# Antibody Fv mutations against a Streptococcus CHAP domain-containing protein

The target is a CHAP domain-containing protein from Streptococcus.

Target sequence: MPRLSLLGQGNGGDWAASARRAGFRVGSTPQVGAIACWTDGGYGHVGVVTHVDSHKRIQIQESNYAGQRYIANFRGWFDPTIAQGTVSYIYPN

Starting Fv, numbered sequentially along each chain: VH: EVQLLESGPGLVKPSQTLSLTCTVSGGSISSDDYHWSWIRQHPGKGLEWIGYIFYNGITVYNPSLKSRVAMSVDTSKNQFSLTLSSVTAADTAVYYCARLDNSYYYFDIWGQGTLVTVSS VL: DIQMTQSPSSLSASVGDRVTIACRASQSIGSVLNWYQQKPGKAPKLLIYAAKYLESGVPSRFSGSGSGTDFTLTISSVRPEDFATYFCQQAFTPPYTFGQGTKVDIK

This is the structural model for those sequences.
């Protein structure tokens, strides 16, 4: 059963809510190793947090940024709260 | 004070490759806070973003130009460069290099611009 | 691609007038909208970032407002040096796109 694909379907809030229902801890504070999730629109976006300076300054590794099909640090330091809609973090267990 | 300056030929023949270099002075191109960008302005028209390069070599291009554009960075010379292949008269424009801030994606420092004319 | 539409295309104003320039995005961009001033023969200059914050050194007579799709640049009392063309630019997602420009002429 493609549960992760079901998590990515529908409204932008579904990623974080679906992860919580699956037993992952979810929060609003960035943490190295967490998965950042942006949840607005019909398609969500995710990245792995690699560096944290503050709630408004992180670095991530991601794919599908600007149509790019590979994983990289495309953004350097950026503010995750203003560019991508509402951000939540899925913490490693 | 950080300054950017474009250099390269002002006249290019159709079907050839346009090549430009931007020299950064007064600051380092190697920064996690900035991307280095090219933007062009056609005669009497608005501005068109061409793409950016991060100092680690990662590039993001405007899809409208992606098949013809390449950008590179030389951190030892504090420079980044643009090539645009198979040019036509439609590529005649003033070409700017600019520093792109990663937080709000604004262009806060611009070169003076260089006119590139594509003509036989 | 996000289309940015400015209005008006041009306007004339007298020194001391209030000038308002509109910018509309074809889809929501939150507040990720920047404004530039360009004088003839010169590169654009950043005025306002994130819809409302003035860049260092920009006079306080310039202000910006808006969110979502509708944004406004205002010059509260136009001065002779404000004769220029003004561009908005969305920075929400690549490709970054600019409005067509608004030329402000001083009467």
């Amino acid at each position: 059963m493609p549960r992760l694909s079901l998590l990515g379907q529908g409204n932008g809030g579904d990623w974080a809510a679906s992860a919580r229902r699956a037993g992952f801890r979810v929060g609003s504070t960035p943490q190295v190793g967490a998965i950042a999730c942006w949840t607005d629109g019909g398609y969500g976006h995710v990245g792995v947090v690699t560096h944290v300076d503050s709630h408004k300054r992180i670095q991530i590794q991601e794919s599908n940024y600007a149509g790019q099909r590979y994983i990289a640090n495309f953004r350097g330091w950026f503010d995750p709260t203003i560019a991508q809609g509402t951000v939540s973090y899925i913490y490693p267990n | 004070e950080v300054q950017l300056l474009e250099s390269g030929p002002g006249l290019v023949k159709p079907s050839q490759t346009l090549s430009l270099t931007c020299t950064v002075s007064g600051g380092s191109i190697s920064s996690d806070d900035y991307h280095w960008s090219w933007i062009r302005q056609h005669p009497g028209k608005g501005l068109e973003w061409i793409g950016y390069i991060f100092y680690n070599g990662i590039t993001v291009y405007n899809p409208s130009l992606k098949s013809r554009v390449a950008m590179s960075v030389d951190t030892s010379k504090n420079q980044f460069s643009l090539t645009l292949s198979s040019v036509t008269a439609a590529d005649t424009a003033v070409y700017y290099c600019a520093r792109l801030d990663n937080s709000y994606y604004y262009f806060d420092i611009w070169g003076q611009g260089t006119l590139v004319t594509v003509s036989s | 691609d996000i289309q940015m539409t400015q209005s008006p295309s041009s306007l004339s104003a007298s020194v001391g007038d209030r000038v308002t320039i509109a910018c509309r995005a074809s889809q929501s961009i939150g507040s990720v909208l920047n404004w530039y001033q360009q004088k003839p023969g010169k590169a654009p200059k950043l005025l306002i970032y994130a819809a409302k914050y003035l860049e260092s050194g920009v006079p306080s007579r310039f202000s910006g407002s808006g969110s979502g799709t509708d944004f406004t640049l205002t010059i509260s009392s136009v001065r002779p040096e404000d004769f220029a063309t003004y561009f908005c630019q969305q920075a929400f997602t690549p490709p970054y796109t600019f409005g067509q420009g608004t030329k402000v002429d001083i009467k």

All structures and changes in binding described here are computed, not measured.

## Design 1: heavy F54M / light V32A

Heavy F54M with light V32A makes predicted binding much weaker than in the starting template. Heavy Phe54 originally rests against target Gly76, and light Val32 against target Ile82. Trading a flat ring for a flexible chain and shortening the valine could loosen both contacts, but the model cannot place this variant reliably.

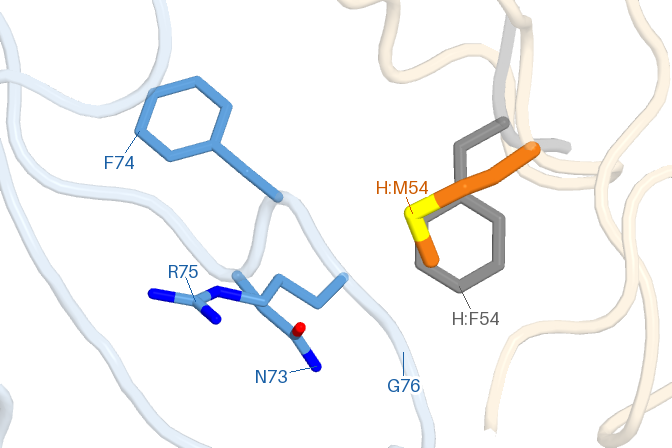
Heavy F54M beside target Asn73 to Gly76, with the old side chain in gray, the new one in orange and target residues in blue. Only one of the repeated predictions is pictured each time, with dashes for its possible hydrogen bonds; a bond that most other predictions lack is treated as absent in the text.

## Design 2: heavy I58F/N102Q

With heavy I58F/N102Q, predicted affinity is far lower, and no dependable pose emerges. In the template, heavy Ile58 sits against target Tyr70, Ala72 and Phe74, while heavy Asn102 hydrogen-bonds to the backbone of target Arg75. Both replacements are larger, so crowding or a misplaced amide is plausible.

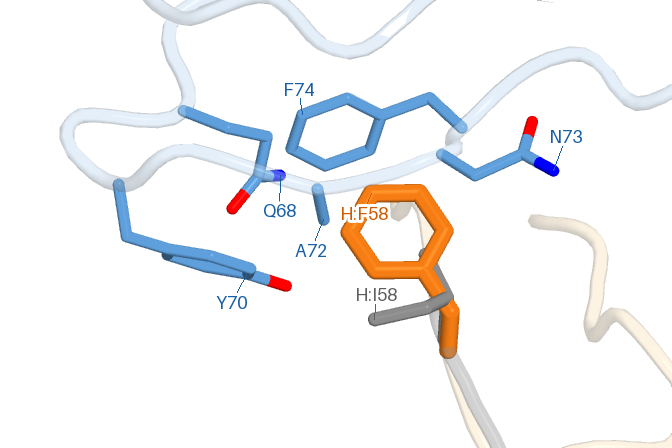
Heavy I58F, laid onto the earlier design's pose, near target Tyr70, Ala72 and Phe74.

## Design 3: heavy F54R

Heavy F54R has a positive predicted effect. Where phenylalanine only leaned on target Gly76, arginine hydrogen-bonds to both the side chain and backbone of target Asn73. A long hydrogen-bond donor seems well suited to this polar part of the loop.

Nearby, heavy His35 gains a bond to the backbone of target Arg75, and heavy Val60 now meets target Tyr65 and Phe74. This design becomes the template.

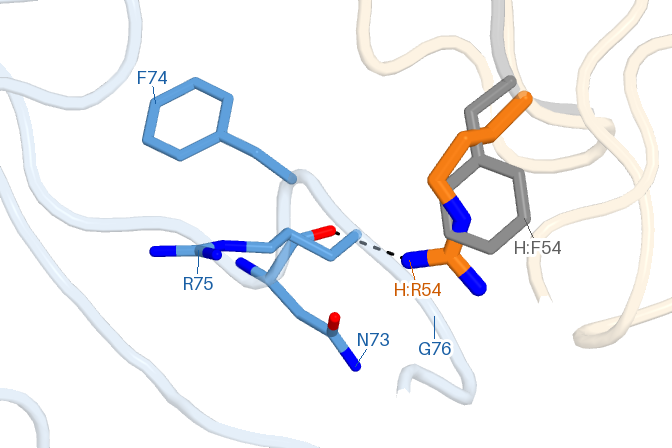
Heavy F54R alongside target Asn73, Phe74, Arg75 and Gly76.

## Design 4: heavy R54H/Y61H

The heavy R54H/Y61H variant is much less likely to bind, by the model. Histidine may be too short to make the bonds from heavy Arg54 to target Asn73. Heavy Tyr61 only grazes target Gln68, making it the less obvious suspect, though there is no trustworthy pose to check.

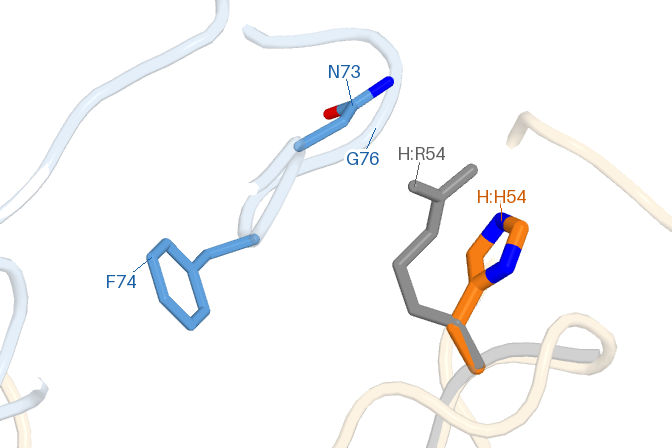
Heavy R54H near target Asn73, Phe74 and Gly76.

## Design 5: heavy Y52V/T59S

Predicted affinity is lower for heavy Y52V/T59S. Heavy Tyr52 hydrogen-bonds to the backbone of target Phe74, whereas valine, short and lacking a hydroxyl, keeps no steady contact. Heavy residue 59 stays peripheral either way.

Heavy Asp32 also loses its bonds to target Gln59 and Trp77, and heavy Arg54 loses one to target Asn73. New contacts around target Ala83 and Gln84 apparently fail to compensate.

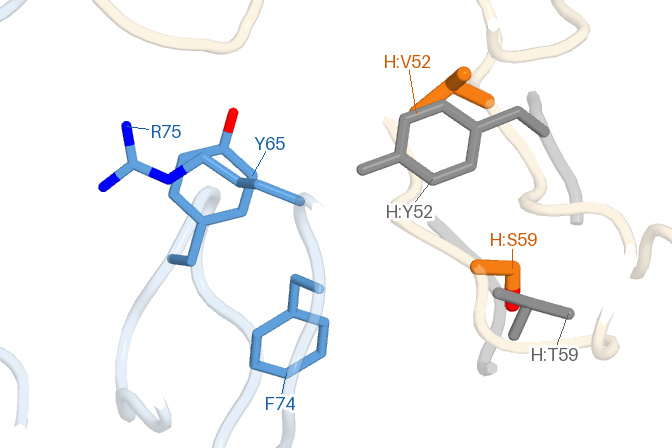
Heavy Y52V/T59S with target Tyr65, Phe74 and Arg75.

## Design 6: heavy D32L/R54W

For heavy D32L/R54W, the predicted effect is strongly negative, and the binding pose is uncertain. In the template, heavy Asp32 hydrogen-bonds to target Gln59, lies against target Trp77 and pairs backbones with it. Leucine cannot make the side-chain bond, and bulky tryptophan is unlikely to reproduce arginine's hold on target Asn73. Either change could be responsible.

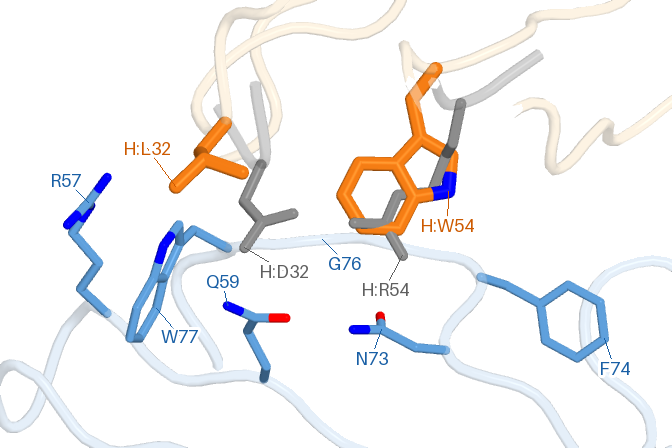
Heavy D32L/R54W near target Gln59, Asn73, Gly76 and Trp77.

## Design 7: heavy V60I / light Y53R

Combining heavy V60I and light Y53R gives stronger predicted binding. Heavy Val60 touches target Tyr65 and Phe74; isoleucine keeps Phe74 and exchanges Tyr65 for Ala66 and Gln68. Its extra carbon may fill this space better.

Light residue 53 has no stable target contact before or after, although an indirect contribution remains possible. Both mutations enter the template.

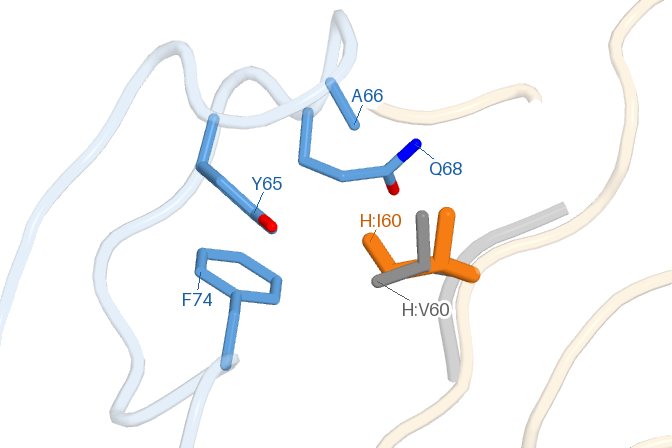
Heavy V60I among target Tyr65, Ala66, Gln68 and Phe74.

## Design 8: heavy H35L / light V32L

Heavy H35L plus light V32L lowers predicted affinity. Heavy His35 lies against target Arg75 and hydrogen-bonds to its backbone, while leucine here only brushes target Phe74 and Arg75. Light residue 32 keeps its contact with target Ile82. The visible loss is on the heavy chain, but the larger light-chain residue could also be disturbing the fit.

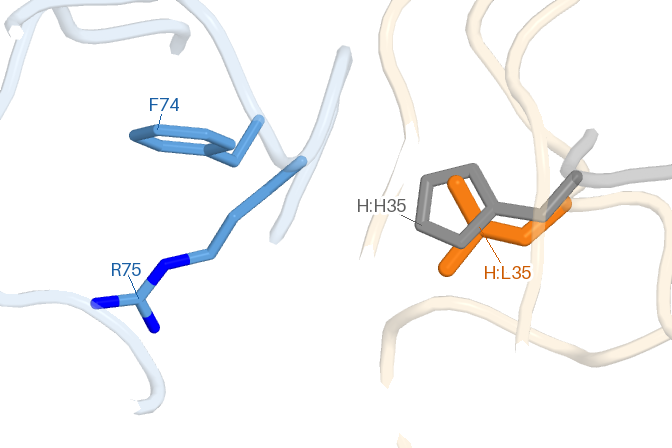
Heavy H35L next to target Phe74 and Arg75.

## Design 9: heavy D32S/D33I

Predicted binding is far weaker with heavy D32S/D33I, and the model settles on no reliable pose. The pair removes two negative charges: heavy Asp32, which bonds to target Gln59, and heavy Asp33, which forms a salt bridge with target Arg57. Serine has less reach and isoleucine cannot pair with a charge, so this polar patch probably loses its partners.

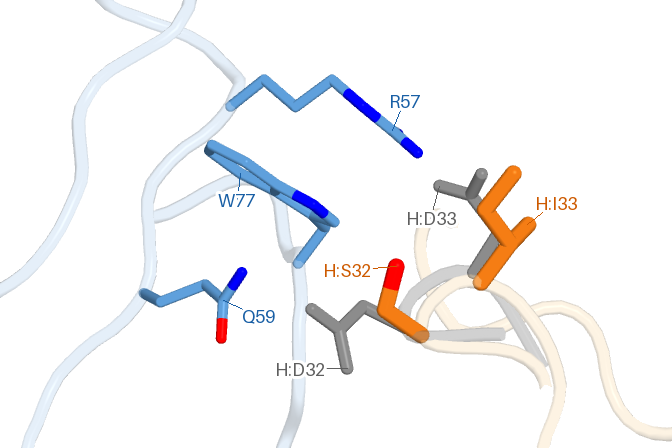
Heavy D32S/D33I facing target Arg57, Gln59 and Trp77.

## Design 10: heavy T59S

Heavy T59S leaves predicted affinity about the same, and the template is kept. Threonine and serine both just skim target Tyr70, so the lost methyl group seems dispensable. Although the template has changed since design 5, this points to heavy Y52V as the likelier problem there.

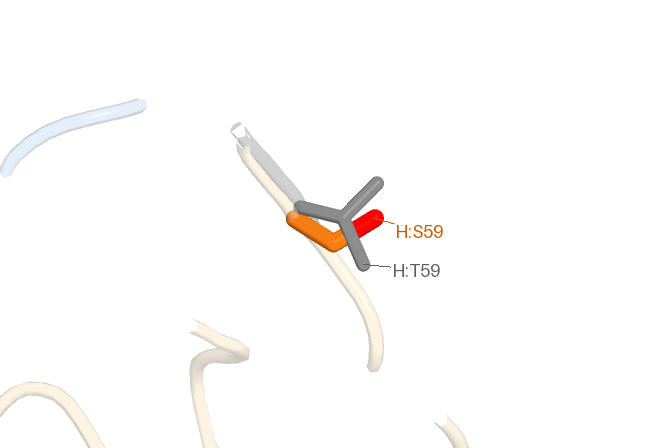
Heavy T59S, with no target residue close enough to be drawn.

## Design 11: heavy Y105R / light F92Y

The predicted effect of heavy Y105R with light F92Y is roughly neutral. Light Tyr92 keeps phenylalanine's packing against target Ala83 and Gln84 and adds a hydrogen bond to the Ala83 backbone. Heavy residue 105 swaps faint contacts with target Phe78 and Asp79 for one with Ile82. A gain and a loss may cancel, or both may be small. Neither mutation is carried forward here.

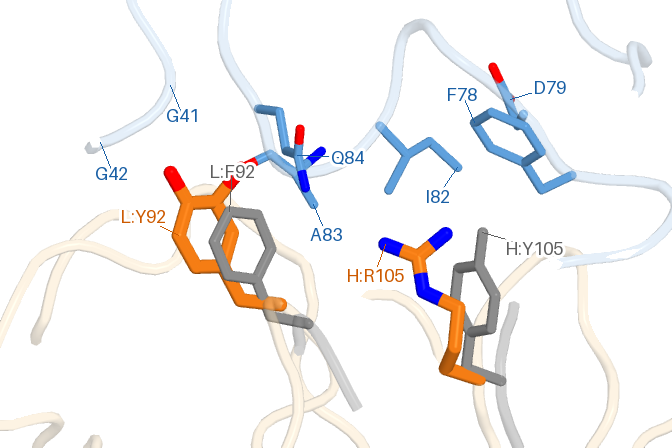
Light F92Y and heavy Y105R around target Phe78, Asp79, Ile82, Ala83 and Gln84.

## Design 12: heavy R54F/I60V

Heavy R54F/I60V restores two starting residues, and predicted affinity is much lower. Heavy Phe54 returns to target Gly76, giving up both bonds to target Asn73. Heavy Val60 loses target Phe74 and scarcely reaches Ala66 and Gln68. Light Arg53 is still present, so it cannot sustain the earlier gains alone.

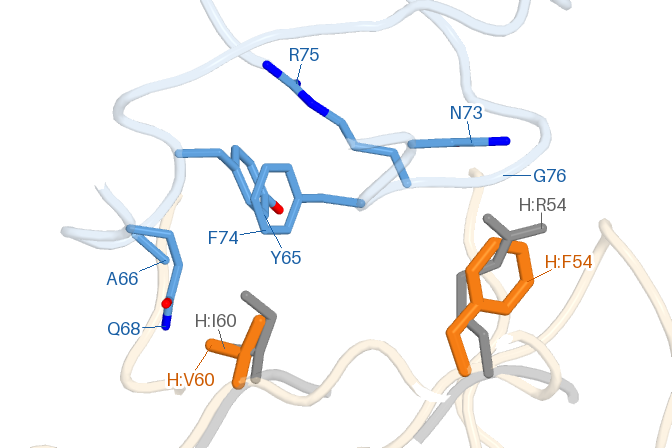
Heavy R54F/I60V with target Ala66, Gln68, Asn73, Phe74 and Gly76.

## Design 13: heavy H35L / light F92Y

Pairing heavy H35L with light F92Y makes the Fv more likely to bind, by the model. Heavy Leu35 gives up histidine's hydrogen bond but this time stays against target Arg75. Light Tyr92 retains the packing on target Ala83 and Gln84 and bonds to the Gln84 backbone. Heavy Asn102 also gains contact with target Phe78 and a backbone pairing with Asp79.

Each mutation appeared earlier with a different partner and no gain, so context seems to matter, and neither can take sole credit. The pair joins the template.

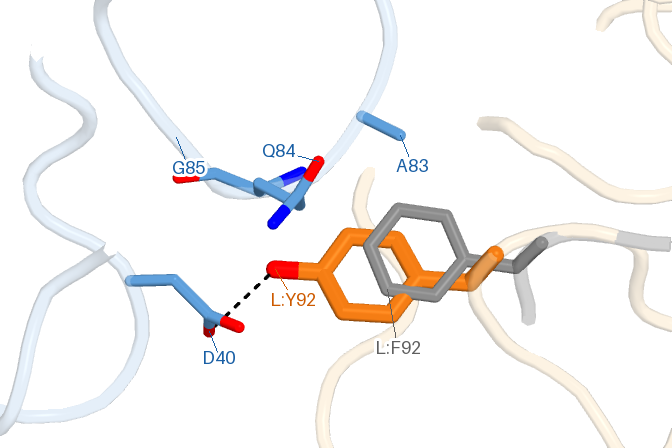
Light F92Y beside target Asp40, Ala83, Gln84 and Gly85.

## Design 14: heavy L35Y / light Y92L

With heavy L35Y and light Y92L, predicted binding is much weaker. Heavy Tyr35 keeps the packing on target Arg75 and adds a bond to its backbone, but heavy Asn102 loses its own bond there and shifts from target Phe78 to Trp77. Light Leu92 covers target Ile82, Ala83 and Gln84 without tyrosine's hydrogen bond. The new ring may displace its neighbor, the lost ring may matter more, or both.

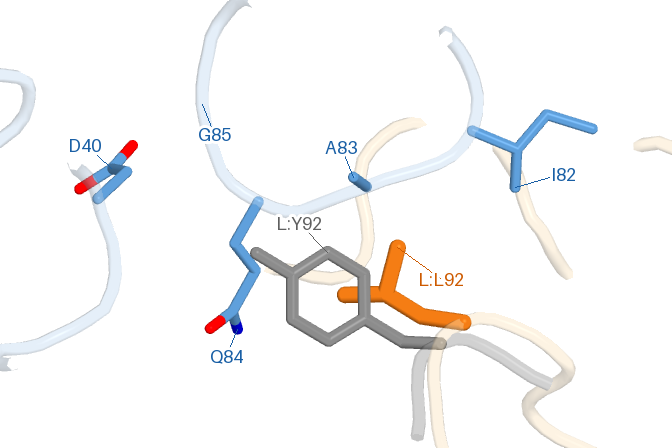
Light Y92L near target Ile82, Ala83 and Gln84.

## Design 15: light P94F

Light P94F alone has a large negative predicted effect. Light Pro94 nestles against target Tyr65 and Ala66 and restricts the backbone of CDR-L3. Phenylalanine may be too bulky or may let the loop change shape, but the pose is too uncertain to say which.

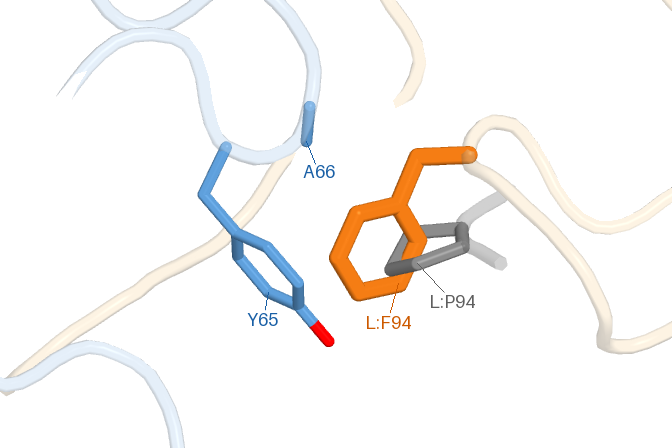
Light P94F beside target Tyr65 and Ala66.

## Design 16: light Y92T

Light Y92T leaves the Fv far less likely to bind, by the model. Threonine hardly reaches target Ala83 and loses both the packing and the hydrogen bond at target Gln84. Farther away, heavy Leu35 comes off target Arg75, and heavy Asn102 loses its pairing with target Asp79. A hydroxyl apparently does little here without the ring that extends it and supplies contact surface.

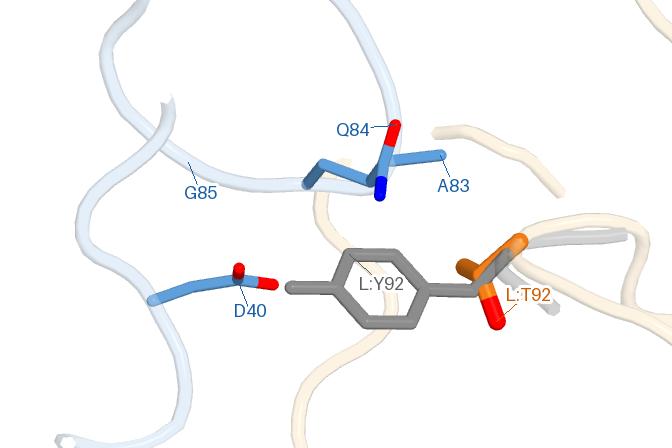
Light Y92T near target Ala83, Gln84 and Gly85.

## Design 17: heavy D33E/S103L

Heavy D33E/S103L leaves predicted binding essentially unchanged. Heavy Glu33 keeps aspartate's charge but loses the salt bridge to target Arg57. Heavy Leu103 replaces serine's hydrogen bond to that arginine with packing against target Arg57, Trp77 and Phe78. Nonpolar contact may offset the lost polar bonds, and the template stands.

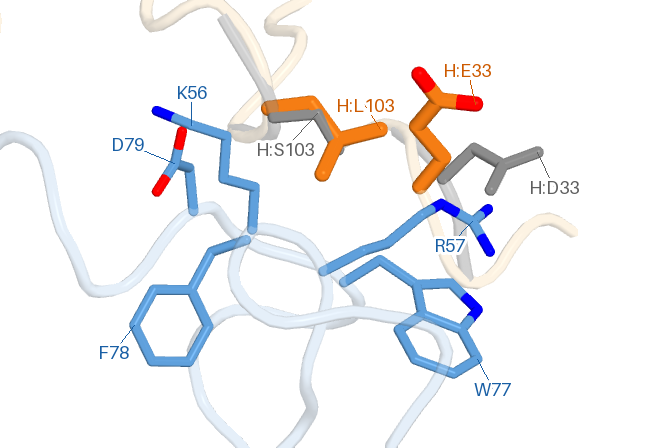
Heavy D33E/S103L near target Arg57, Trp77 and Phe78.

## What the predictions favor for this target

The best design overall is design 13, carrying heavy H35L/F54R/V60I and light Y53R/F92Y. Its modelled interface is confident, and its predicted binding is far stronger than that of the starting Fv.

Final sequence: VH: EVQLLESGPGLVKPSQTLSLTCTVSGGSISSDDYLWSWIRQHPGKGLEWIGYIRYNGITIYNPSLKSRVAMSVDTSKNQFSLTLSSVTAADTAVYYCARLDNSYYYFDIWGQGTLVTVSS VL: DIQMTQSPSSLSASVGDRVTIACRASQSIGSVLNWYQQKPGKAPKLLIYAAKRLESGVPSRFSGSGSGTDFTLTISSVRPEDFATYFCQQAYTPPYTFGQGTKVDIK

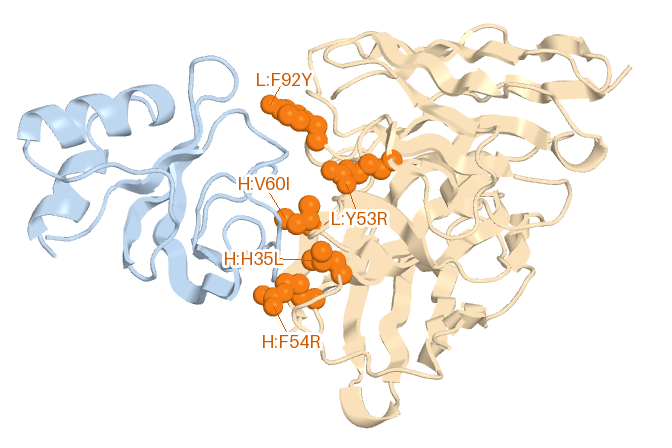
The whole final complex, with the target in pale blue, the binder in pale orange and side chains that differ from the start as orange spheres.

The predictions favor hydrogen bonds to the exposed backbone of the target loop from Asn73 to Asp79. Heavy Arg54, a long donor, is the best-supported gain, while heavy Tyr52 and Asn102 bond farther along the loop. Heavy Asp32 and Asp33 supply polar partners for target Gln59 and Arg57, although the salt bridge can be lost without net cost when heavy residue 103 becomes leucine.

Around these bonds, the model prefers moderately sized nonpolar side chains: heavy Ile58 and Ile60 at target Phe74, light Val32 at target Ile82 and light Pro94 at target Tyr65 and Ala66. Heavy Leu35 suits target Arg75 in combination with light Tyr92. Light position 92 favors an aromatic ring over target Ala83 and Gln84, with tyrosine adding a backbone bond.

The clearest things to avoid are phenylalanine at light 94 and a small residue such as threonine at light 92. Replacing heavy Asp32, Tyr52 or Arg54, or enlarging heavy Ile58 or light Val32, also accompanies weaker predicted binding, though that evidence comes from paired mutations.